Scientist: The target is the outer-membrane lipoprotein LolB.

Target sequence: MKNYLILCCMFIASCMTMKSIDYNNKILERDTYFSSLDSWLITGRSYIKNEEFDVQSNFVWRYASDETELHLYGPFGINAIKLSASDKGIFINQNNNITSIDKNNHASQSILSWGKAYKSFNYWLLGLEDPNYPSKTIISEDGTISELNQRFWLVSYESYQWAGKVLIPKEIVLINDDFEIRIRVDSWRT

Starting minibinder sequence: EEERYERRRAARDRFRREYGGAAFFPPPDRPRPTPEELADILYAIFSSEYPELRARFLERLRARR

A model of the two together, with the target as the first chain:
């Protein structure tokens, strides 16, 4: 009986070790796949709410070569907004009216440097944490993140969908102190 | 800090109780922003690393009302 207990404990420890390796491999496979992409694009529908407003829009989010582009639009292109973001700044174009936060517009003033939170959204929209910032995550058995707390945002992944052989988020809720954002991803391509 | 994290989780839990997966997008219950207000909303969302800049966009939103 003692010998069987020792052997059983050795088998249990080995199974737990193999399970842990398997779990970490699934996480690594997802991270490796997405980090290898030069570009990707998702489309879908978004909802943004704060204390005073709410709005639903169709969206296209495009990432390519460290540049980010977001289009928000309604039916028939009504009320379209184009946002582009890169190391040069954040620019918003509405009907050829361009506004911006960029280093040149703020270089001669005591204005603080412009924000780069959009970079983290490029990770969060794919179901990934931004590796450049501390985070808390809850990860499911299939290697996907179910809850992410990072940079003062709670990102809750309500569902995932297959895009070929990879899981991508389908329904995402993002909450900070000022905003609630809900995103449904309808398509994905690279 | 920890209290803010718990508030965000409570808001997510309220969403889950009220809408569920089948009703992911709620009916509108606030005015729609104008195009200029939507631009400031986007600036505030993407400037969150710099609280003073984010606050300026939020103040601009309030001043336009």
């Amino acid at each position: 009986m003692k010998n069987y207990l020792i052997l059983c404990c050795m088998f249990i420890a080995s199974c737990m070790t193999m399970k842990s390796i398997d779990y970490n491999n699934k996480i690594l496979e997802r991270d490796t796949y997405f980090s290898s992409l030069d570009s990707w694009l998702i489309t879908g529908r978004s909802y943004i709410k704060n204390e005073e407003f709410d709005v639903q829009s169709n969206f296209v989010w495009r990432y390519a070569s460290d540049e980010t582009e977001l289009h928000l639009y309604g039916p028939f292109g009504i009320n379209a907004i184009k946002l582009s973001a890169s190391d040069k700044g954040i620019f918003i174009n509405q009907n050829n009216n361009i506004t911006s936060i960029d280093k040149n517009n703020h270089a001669s003033q005591s204005i603080l440097s412009w924000g780069k939170a959009y970079k983290s959204f490029n990770y969060w929209l794919l179901g990934l944490e931004d590796p450049n910032y501390p985070s808390k995550t809850i990860i499911s058995e299939d290697g996907t993140i179910s809850e992410l707390n990072q940079r003062f945002w709670l990102v809750s992944y309500e569902s995932y969908q297959w895009a070929g052989k990879v899981l991508i988020p389908k329904e995402i809720v993002l909450i900070n102190d000022d905003f609630e954002i809900r995103i449904r991803v309808d398509s994905w391509r690279t | 800090e920890e209290e803010r994290y718990e508030r965000r989780r409570a808001a997510r839990d309220r969403f889950r109780r009220e809408y569920g997966g089948a009703a992911f997008f709620p009916p509108p219950d606030r005015p729609r922003p104008t195009p200029e207000e939507l631009a400031d909303i986007l600036y505030a969302i993407f400037s969150s690393e710099y609280p003073e800049l984010r606050a300026r966009f939020l103040e601009r939103l309030r001043a336009r009302r």

Colleague: Every structure and binding outcome we discuss is a computed prediction, not a measurement.

Scientist: Could F15->W, P28->L and E49->P give the binder a tighter hold on the target?

Colleague: Yes, a tighter hold is predicted. In a binder loop, P28 only grazes target D54, whereas L28 lies against Y47, D54, V55 and Q56. P49 gives up a salt bridge to target R151 but nestles against G115, A117 and R151. In helix 1, W15 keeps only target R182. Better loop packing may explain the gain, though no mutation is isolated. This candidate becomes the parent, the design we build on.

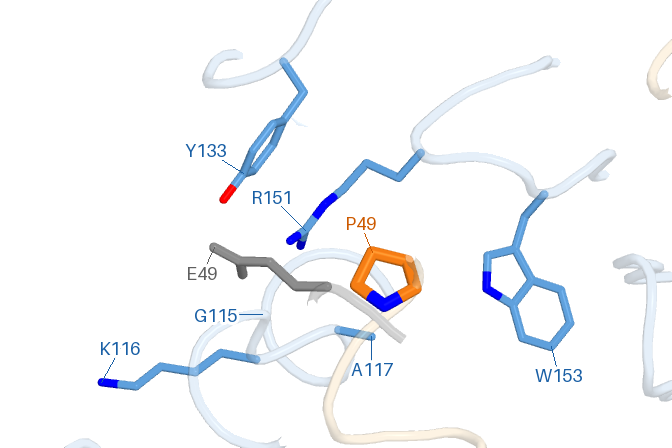
Binder E49->P, with the old side chain gray, the new one orange, and target residues including G115, A117 and R151 blue. In every panel, a dashed line is a polar contact in that particular model; the description keeps to bonds found in a majority of the models.

Scientist: Do I41->M and S47->V render the binder less effective?

Colleague: No, it is predicted to be about equally effective, so the parent stays. In helix 2, M41 adds target I48 to F53 and F179, but binder I45 loses that same I48. V47 moves from target L112 to I111, keeping its backbone hydrogen bond to K116 but not A117. These look like even trades.

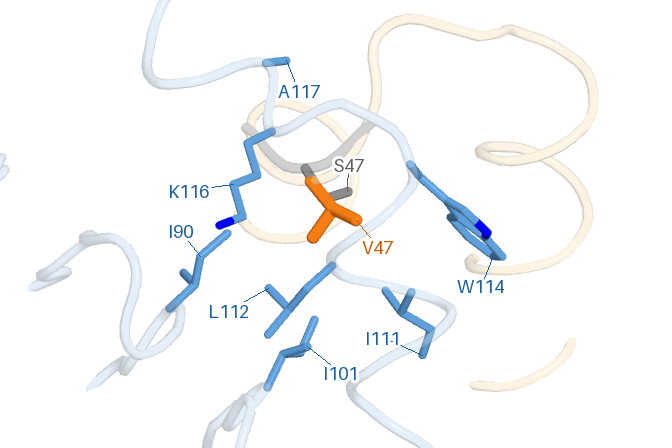
Binder S47->V beside target I111, L112, K116 and A117.

Scientist: Should R30->A with F46->Y and L53->A be considered a gain-of-binding variant?

Colleague: No, predicted binding drops sharply, with no reliable placement on the target. In the parent, loop residue R30 lies along target K49 and E51 to D54, while L53 in helix 3 hardly engages. F46 in helix 2 sits among target W61, L70, L83, Y118 and F121. Burying a hydroxyl there could be costly, but so could shortening R30. We keep the parent.

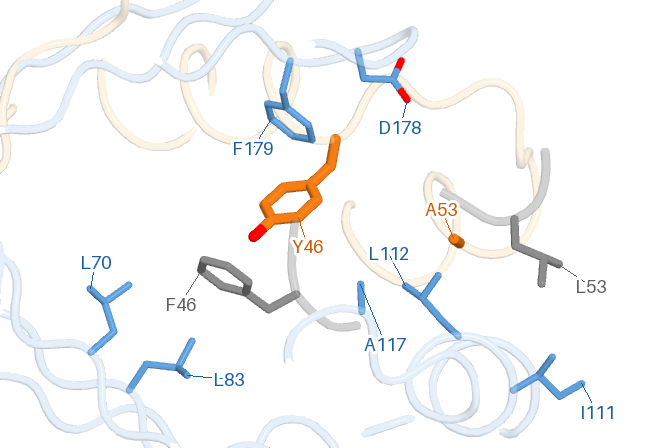
Binder F46->Y and L53->A laid onto the parent's pose, near target L70, L83, I111 and L112.

Scientist: Would you expect R7->K, R30->Q and L42->E to destabilise the complex?

Colleague: Yes, severe destabilisation is predicted, and the candidate is dropped. It finds no trustworthy pose. The parent's L42, in helix 2, rests on target L72 and I81, where a carboxylate would lose water without gaining a partner. That is my main suspect, although R30 also changes. Binder R7 in helix 1 only brushes target D177.

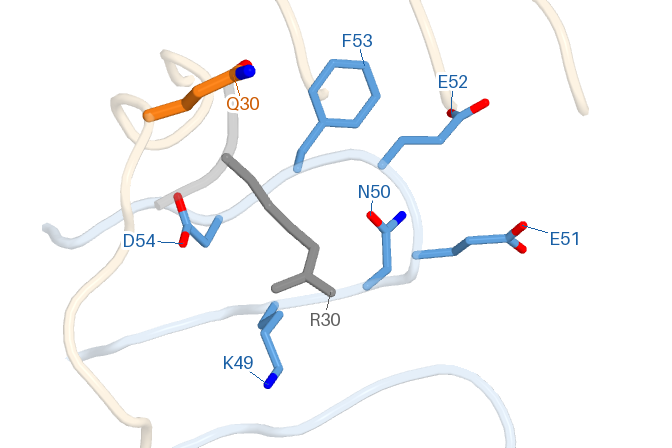
Binder R30->Q laid onto the parent's pose, beside target K49 through D54.

Scientist: Could R32->K and P35->F tighten the hold?

Colleague: No, the modelled hold stays similar, and the parent remains. In helix 2, position 35 swaps a backbone hydrogen bond to target Q94 for packing against I81, I92, N93 and Q94. In the loop, K32 loses the arginine's salt bridge and hydrogen bond to target D54. The effects may cancel.

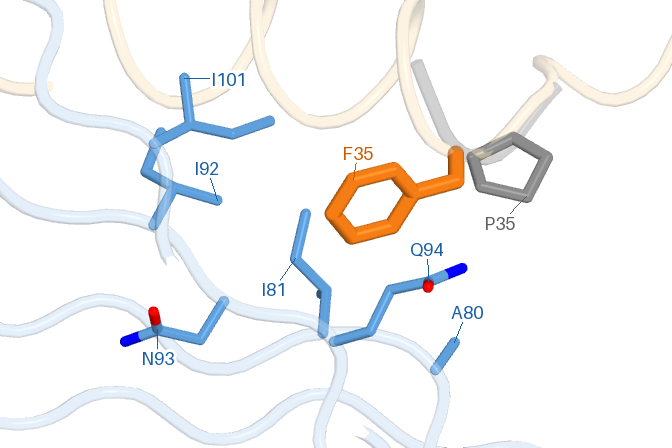
Binder P35->F beside target I81, I92, N93 and Q94.

Scientist: Do F24->W, E37->H and I45->Y make the binder less effective?

Colleague: No, computed binding is about the same. In the loop, W24 reaches target E158 but leaves R184. In helix 2, H37 adds a hydrogen bond to target E52, and Y45 bonds to target D178 while abandoning I48, F121 and I181. New polar contacts perhaps offset lost hydrophobic ones. None of these mutations is kept.

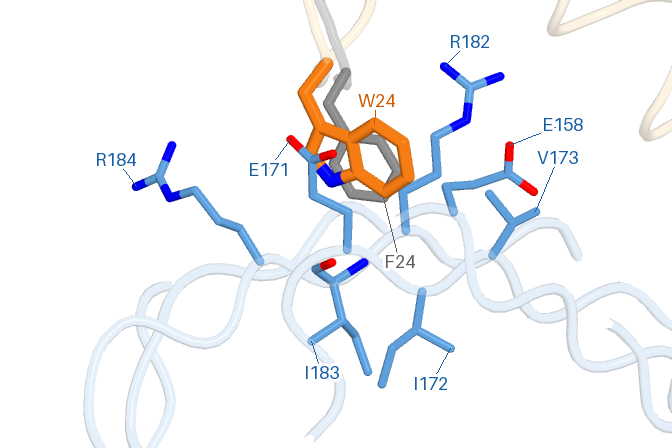
Binder F24->W beside target E158, V173, R182, I183 and R184.

Scientist: Does P51->V with F57->Y count as a gain of binding?

Colleague: No, it is predicted to lose binding, so the parent stands. Both sit in helix 3: V51 loses the proline's contact with target F152, and Y57 no longer rests on target L112. Binder S47 also loses its backbone bonds to target K116 and A117, suggesting that the disturbance spreads to helix 2.

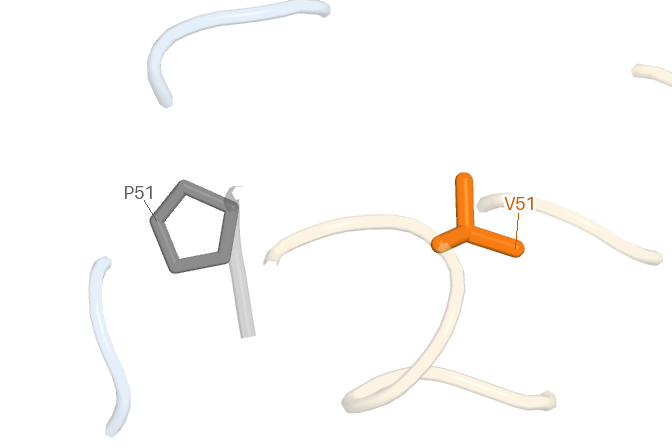
Binder P51->V, with the old binder laid onto the new pose and no target residue near enough to draw.

Scientist: Would you expect A11->L, I41->Y and R62->I to destabilise the complex?

Colleague: Yes, the predicted loss is large, with no dependable pose, and we keep the parent. There, binder I41 fits against target F53 and F179, R62 in helix 3 touches target E52, and A11 in helix 1 skims target I175. Tyrosine may be too bulky at 41, or removing a positive charge near target E52 may hurt. I cannot separate the mutations.

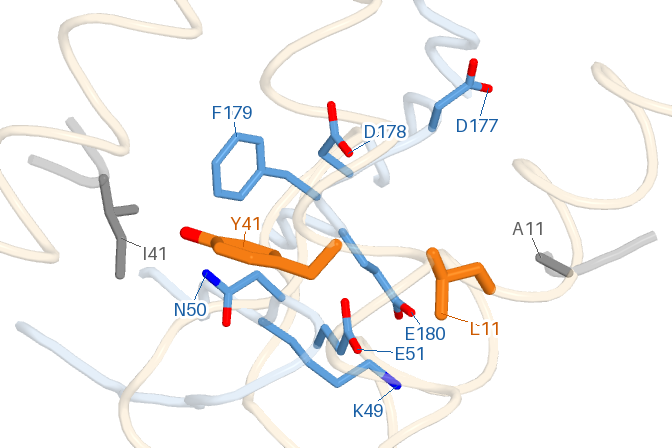
Binder I41->Y and A11->L laid onto the parent's pose, near target N50, D177 and F179.

Scientist: Could A11->I and P33->V give a firmer grip?

Colleague: No, the predicted grip is similar, so neither carries forward. The larger I11 reaches target I175, and V33 in the loop preserves the proline's packing with target F53 and V55. Nearby, binder P31 loses its backbone bond to target D54, which may offset any benefit.

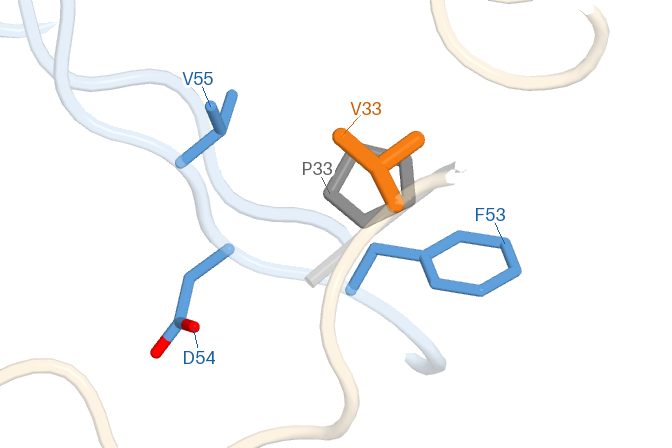
Binder P33->V beside target F53, D54 and V55.

Scientist: Do L42->M and P49->N leave the binder less effective?

Colleague: No, it is modelled as about equally effective, and the parent is unchanged. M42 keeps target L72 and exchanges I81 for I48, so another hydrophobic side chain seems acceptable here. N49 loses target G115, retains A117 and R151, and hydrogen-bonds to W153.

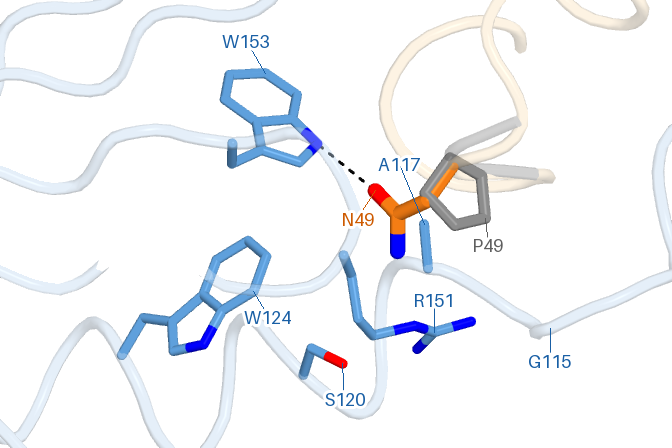
Binder P49->N beside target G115, A117, R151 and W153.

Scientist: Should E2->D with E37->D be considered a gain-of-binding variant?

Colleague: Yes, it gains predicted binding and becomes the parent. Both side chains shorten while keeping their charge. D2, near the N-terminus, still pairs with target K136, and D37 still touches target F53. Elsewhere, binder Y43 gains hydrogen bonds to the target backbone at I92 and T99, while some packing is lost. The mutated residues' own contacts do not explain the improvement.

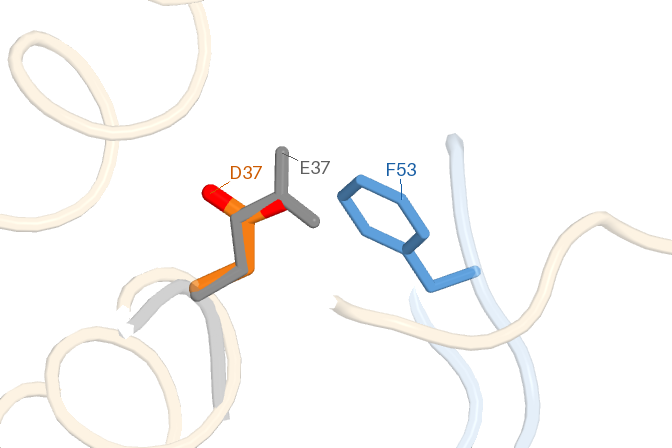
Binder E37->D beside target F53.

Scientist: Would A22->P, I41->M and R56->E destabilise the complex?

Colleague: Yes, it is predicted to be less stable, so we discard them. In helix 3, R56 lies against target I111, a contact E56 loses. Loop position 22 has no lasting contact either way, and M41 adds target F53. Binder R32 also loses its salt bridge to target D54. Since M41 appears in an earlier neutral candidate, I suspect the charge reversal or the proline's backbone restriction.

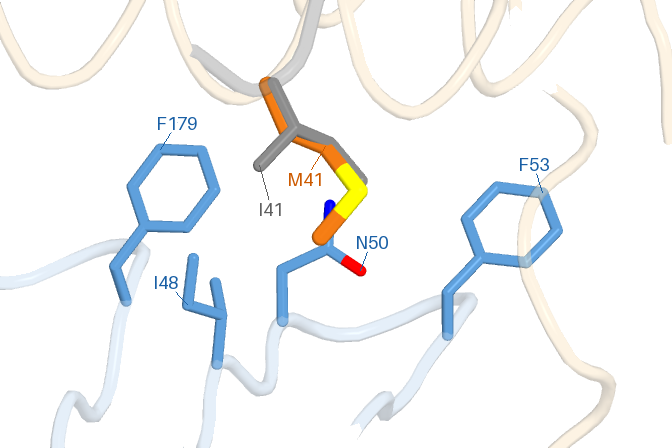
Binder I41->M beside target I48, F53 and F179.

Scientist: Could R8->Y and L28->W give a tighter hold?

Colleague: No, the computed hold stays similar, and so the parent stays too. In helix 1, Y8 gives up the arginine's salt bridge to target D177 and hydrogen-bonds to S156 and E158. W28 leaves target Y47, D54 and V55 for a patch including R45, N58 and P75. Both rings find new partners without an evident net benefit.

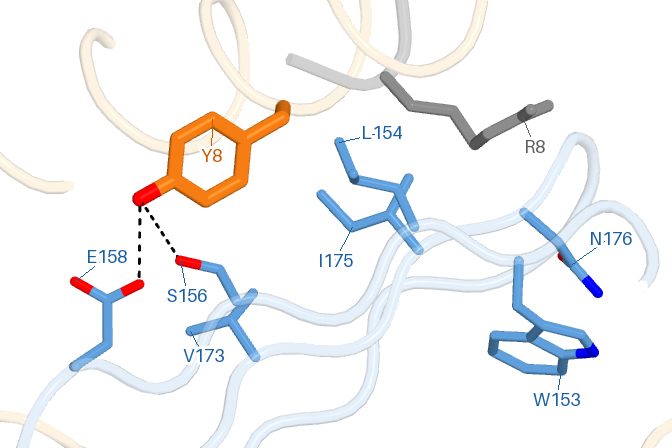
Binder R8->Y beside target L154, S156, E158 and I175.

Scientist: Do R9->Q and R30->K render the binder less effective?

Colleague: Yes, it is predicted to be less effective, and neither is kept. In helix 1, R9 forms a salt bridge with target E147 and leans on L154, while the shorter, neutral Q9 scarcely reaches them. K30 preserves the arginine's main loop contacts, which makes position 9 the likelier cause.

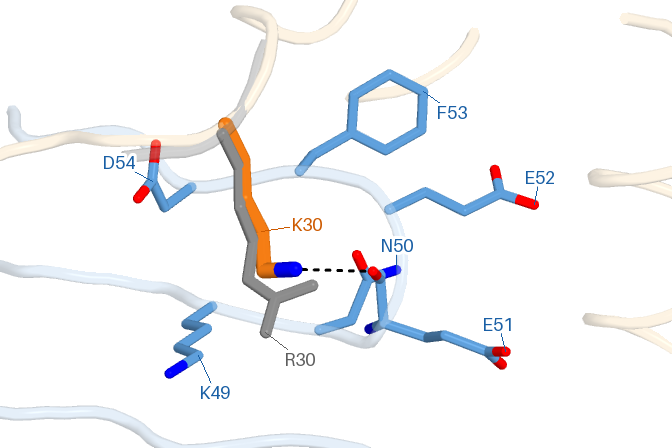
Binder R30->K beside target K49 through D54.

Scientist: Is R12->K with R32->A and P49->Y a gain-of-binding variant?

Colleague: No, predicted binding falls steeply, so we retain the parent. In helix 1, K12 keeps a hydrogen bond to target S156 but loses the E147 salt bridge and L154 packing. A32 loses its bonds to target D54, although a neutral candidate loses those too. Y49 adds hydrogen bonds to target K116, A117 and R151, which do not rescue the combination. Losing target E147 is one plausible contributor.

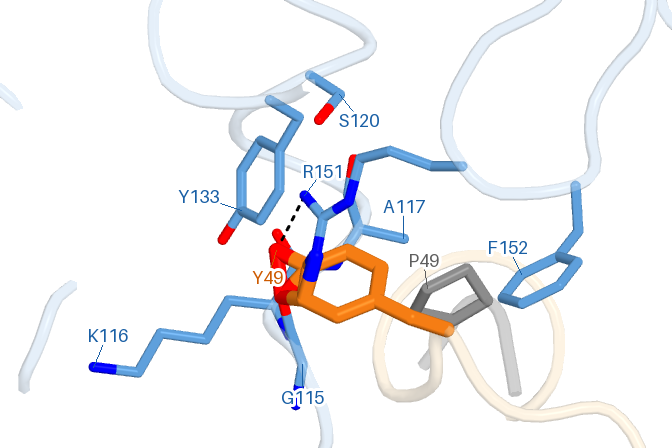
Binder P49->Y beside target G115, K116, A117 and R151.

Scientist: Would you expect E1->R and P49->R to destabilise the complex?

Colleague: Yes, lower stability is expected, and the parent remains. At the binder's N-terminus, R1 loses contact with target F152. R49 bonds to the target backbone at L112 and W114, but leaves A117 and R151 and sits close to K116. Repulsion between those positive charges may outweigh the new bonds.

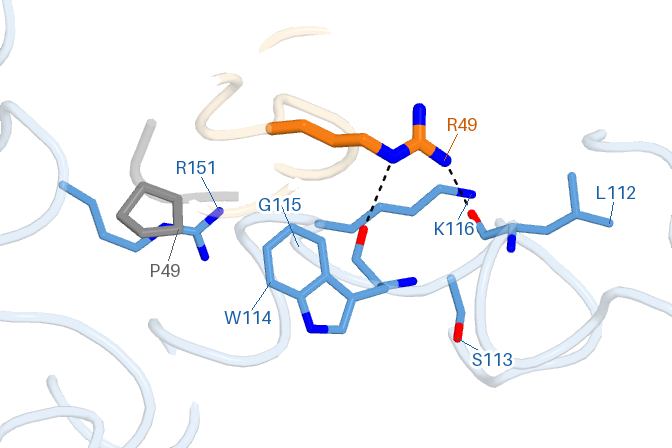
Binder P49->R, with the old binder laid onto the new pose, near target L112, W114, G115 and K116.

Scientist: Could R8->Y and L61->M strengthen the hold?

Colleague: Yes, the predicted hold is tighter, and this becomes the parent. Here Y8 replaces the salt bridge to target D177 with hydrogen bonds to its side chain and backbone, while lying against L154, I175 and N176. In helix 3, M61 settles onto target F53, which leucine hardly reaches. Binder Y5 also gains target F152 and W153. Because R8->Y is neutral alongside L28->W, the gain could reflect M61, the tyrosine's different placement, or both.

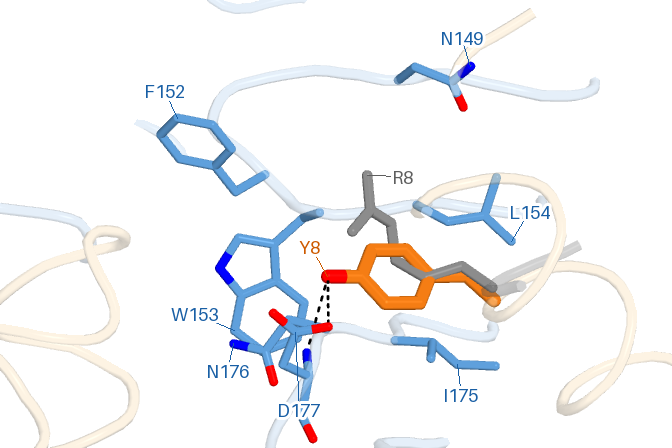
Binder R8->Y beside target L154, I175, N176 and D177.

Scientist: Do I41->Q, R56->K and L58->Q make the binder less effective?

Colleague: Yes, far less effective in the prediction, and they are dropped. The binder shifts on the target. Q41 keeps target F53 but exchanges F179 for V55. In helix 3, K56 loses target A107 and I111, and Q58 loses target D178. A polar amide probably suits the aromatic patch around position 41 poorly, though the helix 3 losses may matter too.

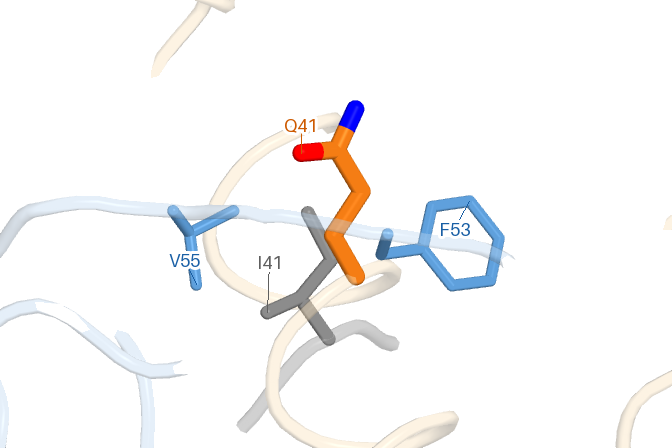
Binder I41->Q, with the old binder laid onto the new pose, near target F53 and V55.

Scientist: Which design is best overall?

Colleague: The one carrying E2->D, R8->Y, F15->W, P28->L, E37->D, E49->P and L61->M. It is predicted to bind far better than the start, with a confidently modelled interface.

Final sequence: EDERYERYRAARDRWRREYGGAAFFPPLDRPRPTPEDLADILYAIFSSPYPELRARFLERMRARR

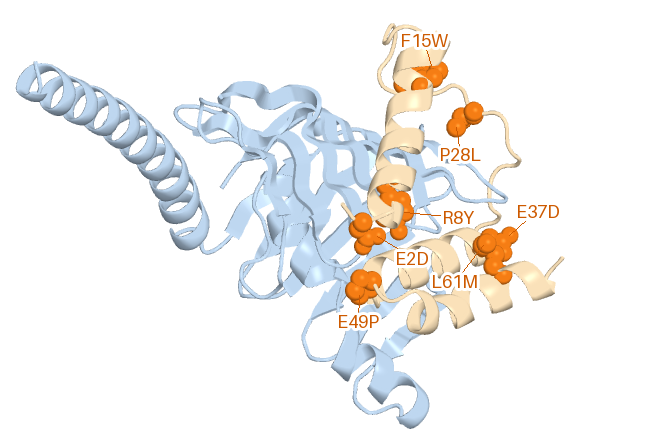
The final complex, with the target pale blue, the binder pale orange, and side chains that differ from the start as orange spheres.

Scientist: What does this target want from a binder?

Colleague: The predictions favor a hydrophobic face on helix 2: I41 against target F53 and F179, leucine or methionine at 42 against target L72, and I45 and F46 around target F121. Beside them, binder Y43 supplies a ring and hydrogen bonds near target T99.

On helix 1, they favor arginines at 9 and 12 facing target E147, and accommodate Y8 beside target D177. The binder's long loop lays aromatic residues 24 and 25 over target R182, L28 against target Y47, and R30 along target K49 to D54. Position 49 seems to prefer compact proline or asparagine. Helix 3 contributes R56 and F57 near target I111, and M61 on target F53.

Candidates fare worse with a charge at 42, tyrosine or glutamine at 41, tyrosine at 46, large side chains at 49, a replaced R30, or lost helix 3 contacts. Each of those changes comes with other mutations, so these preferences remain inferences from the predictions.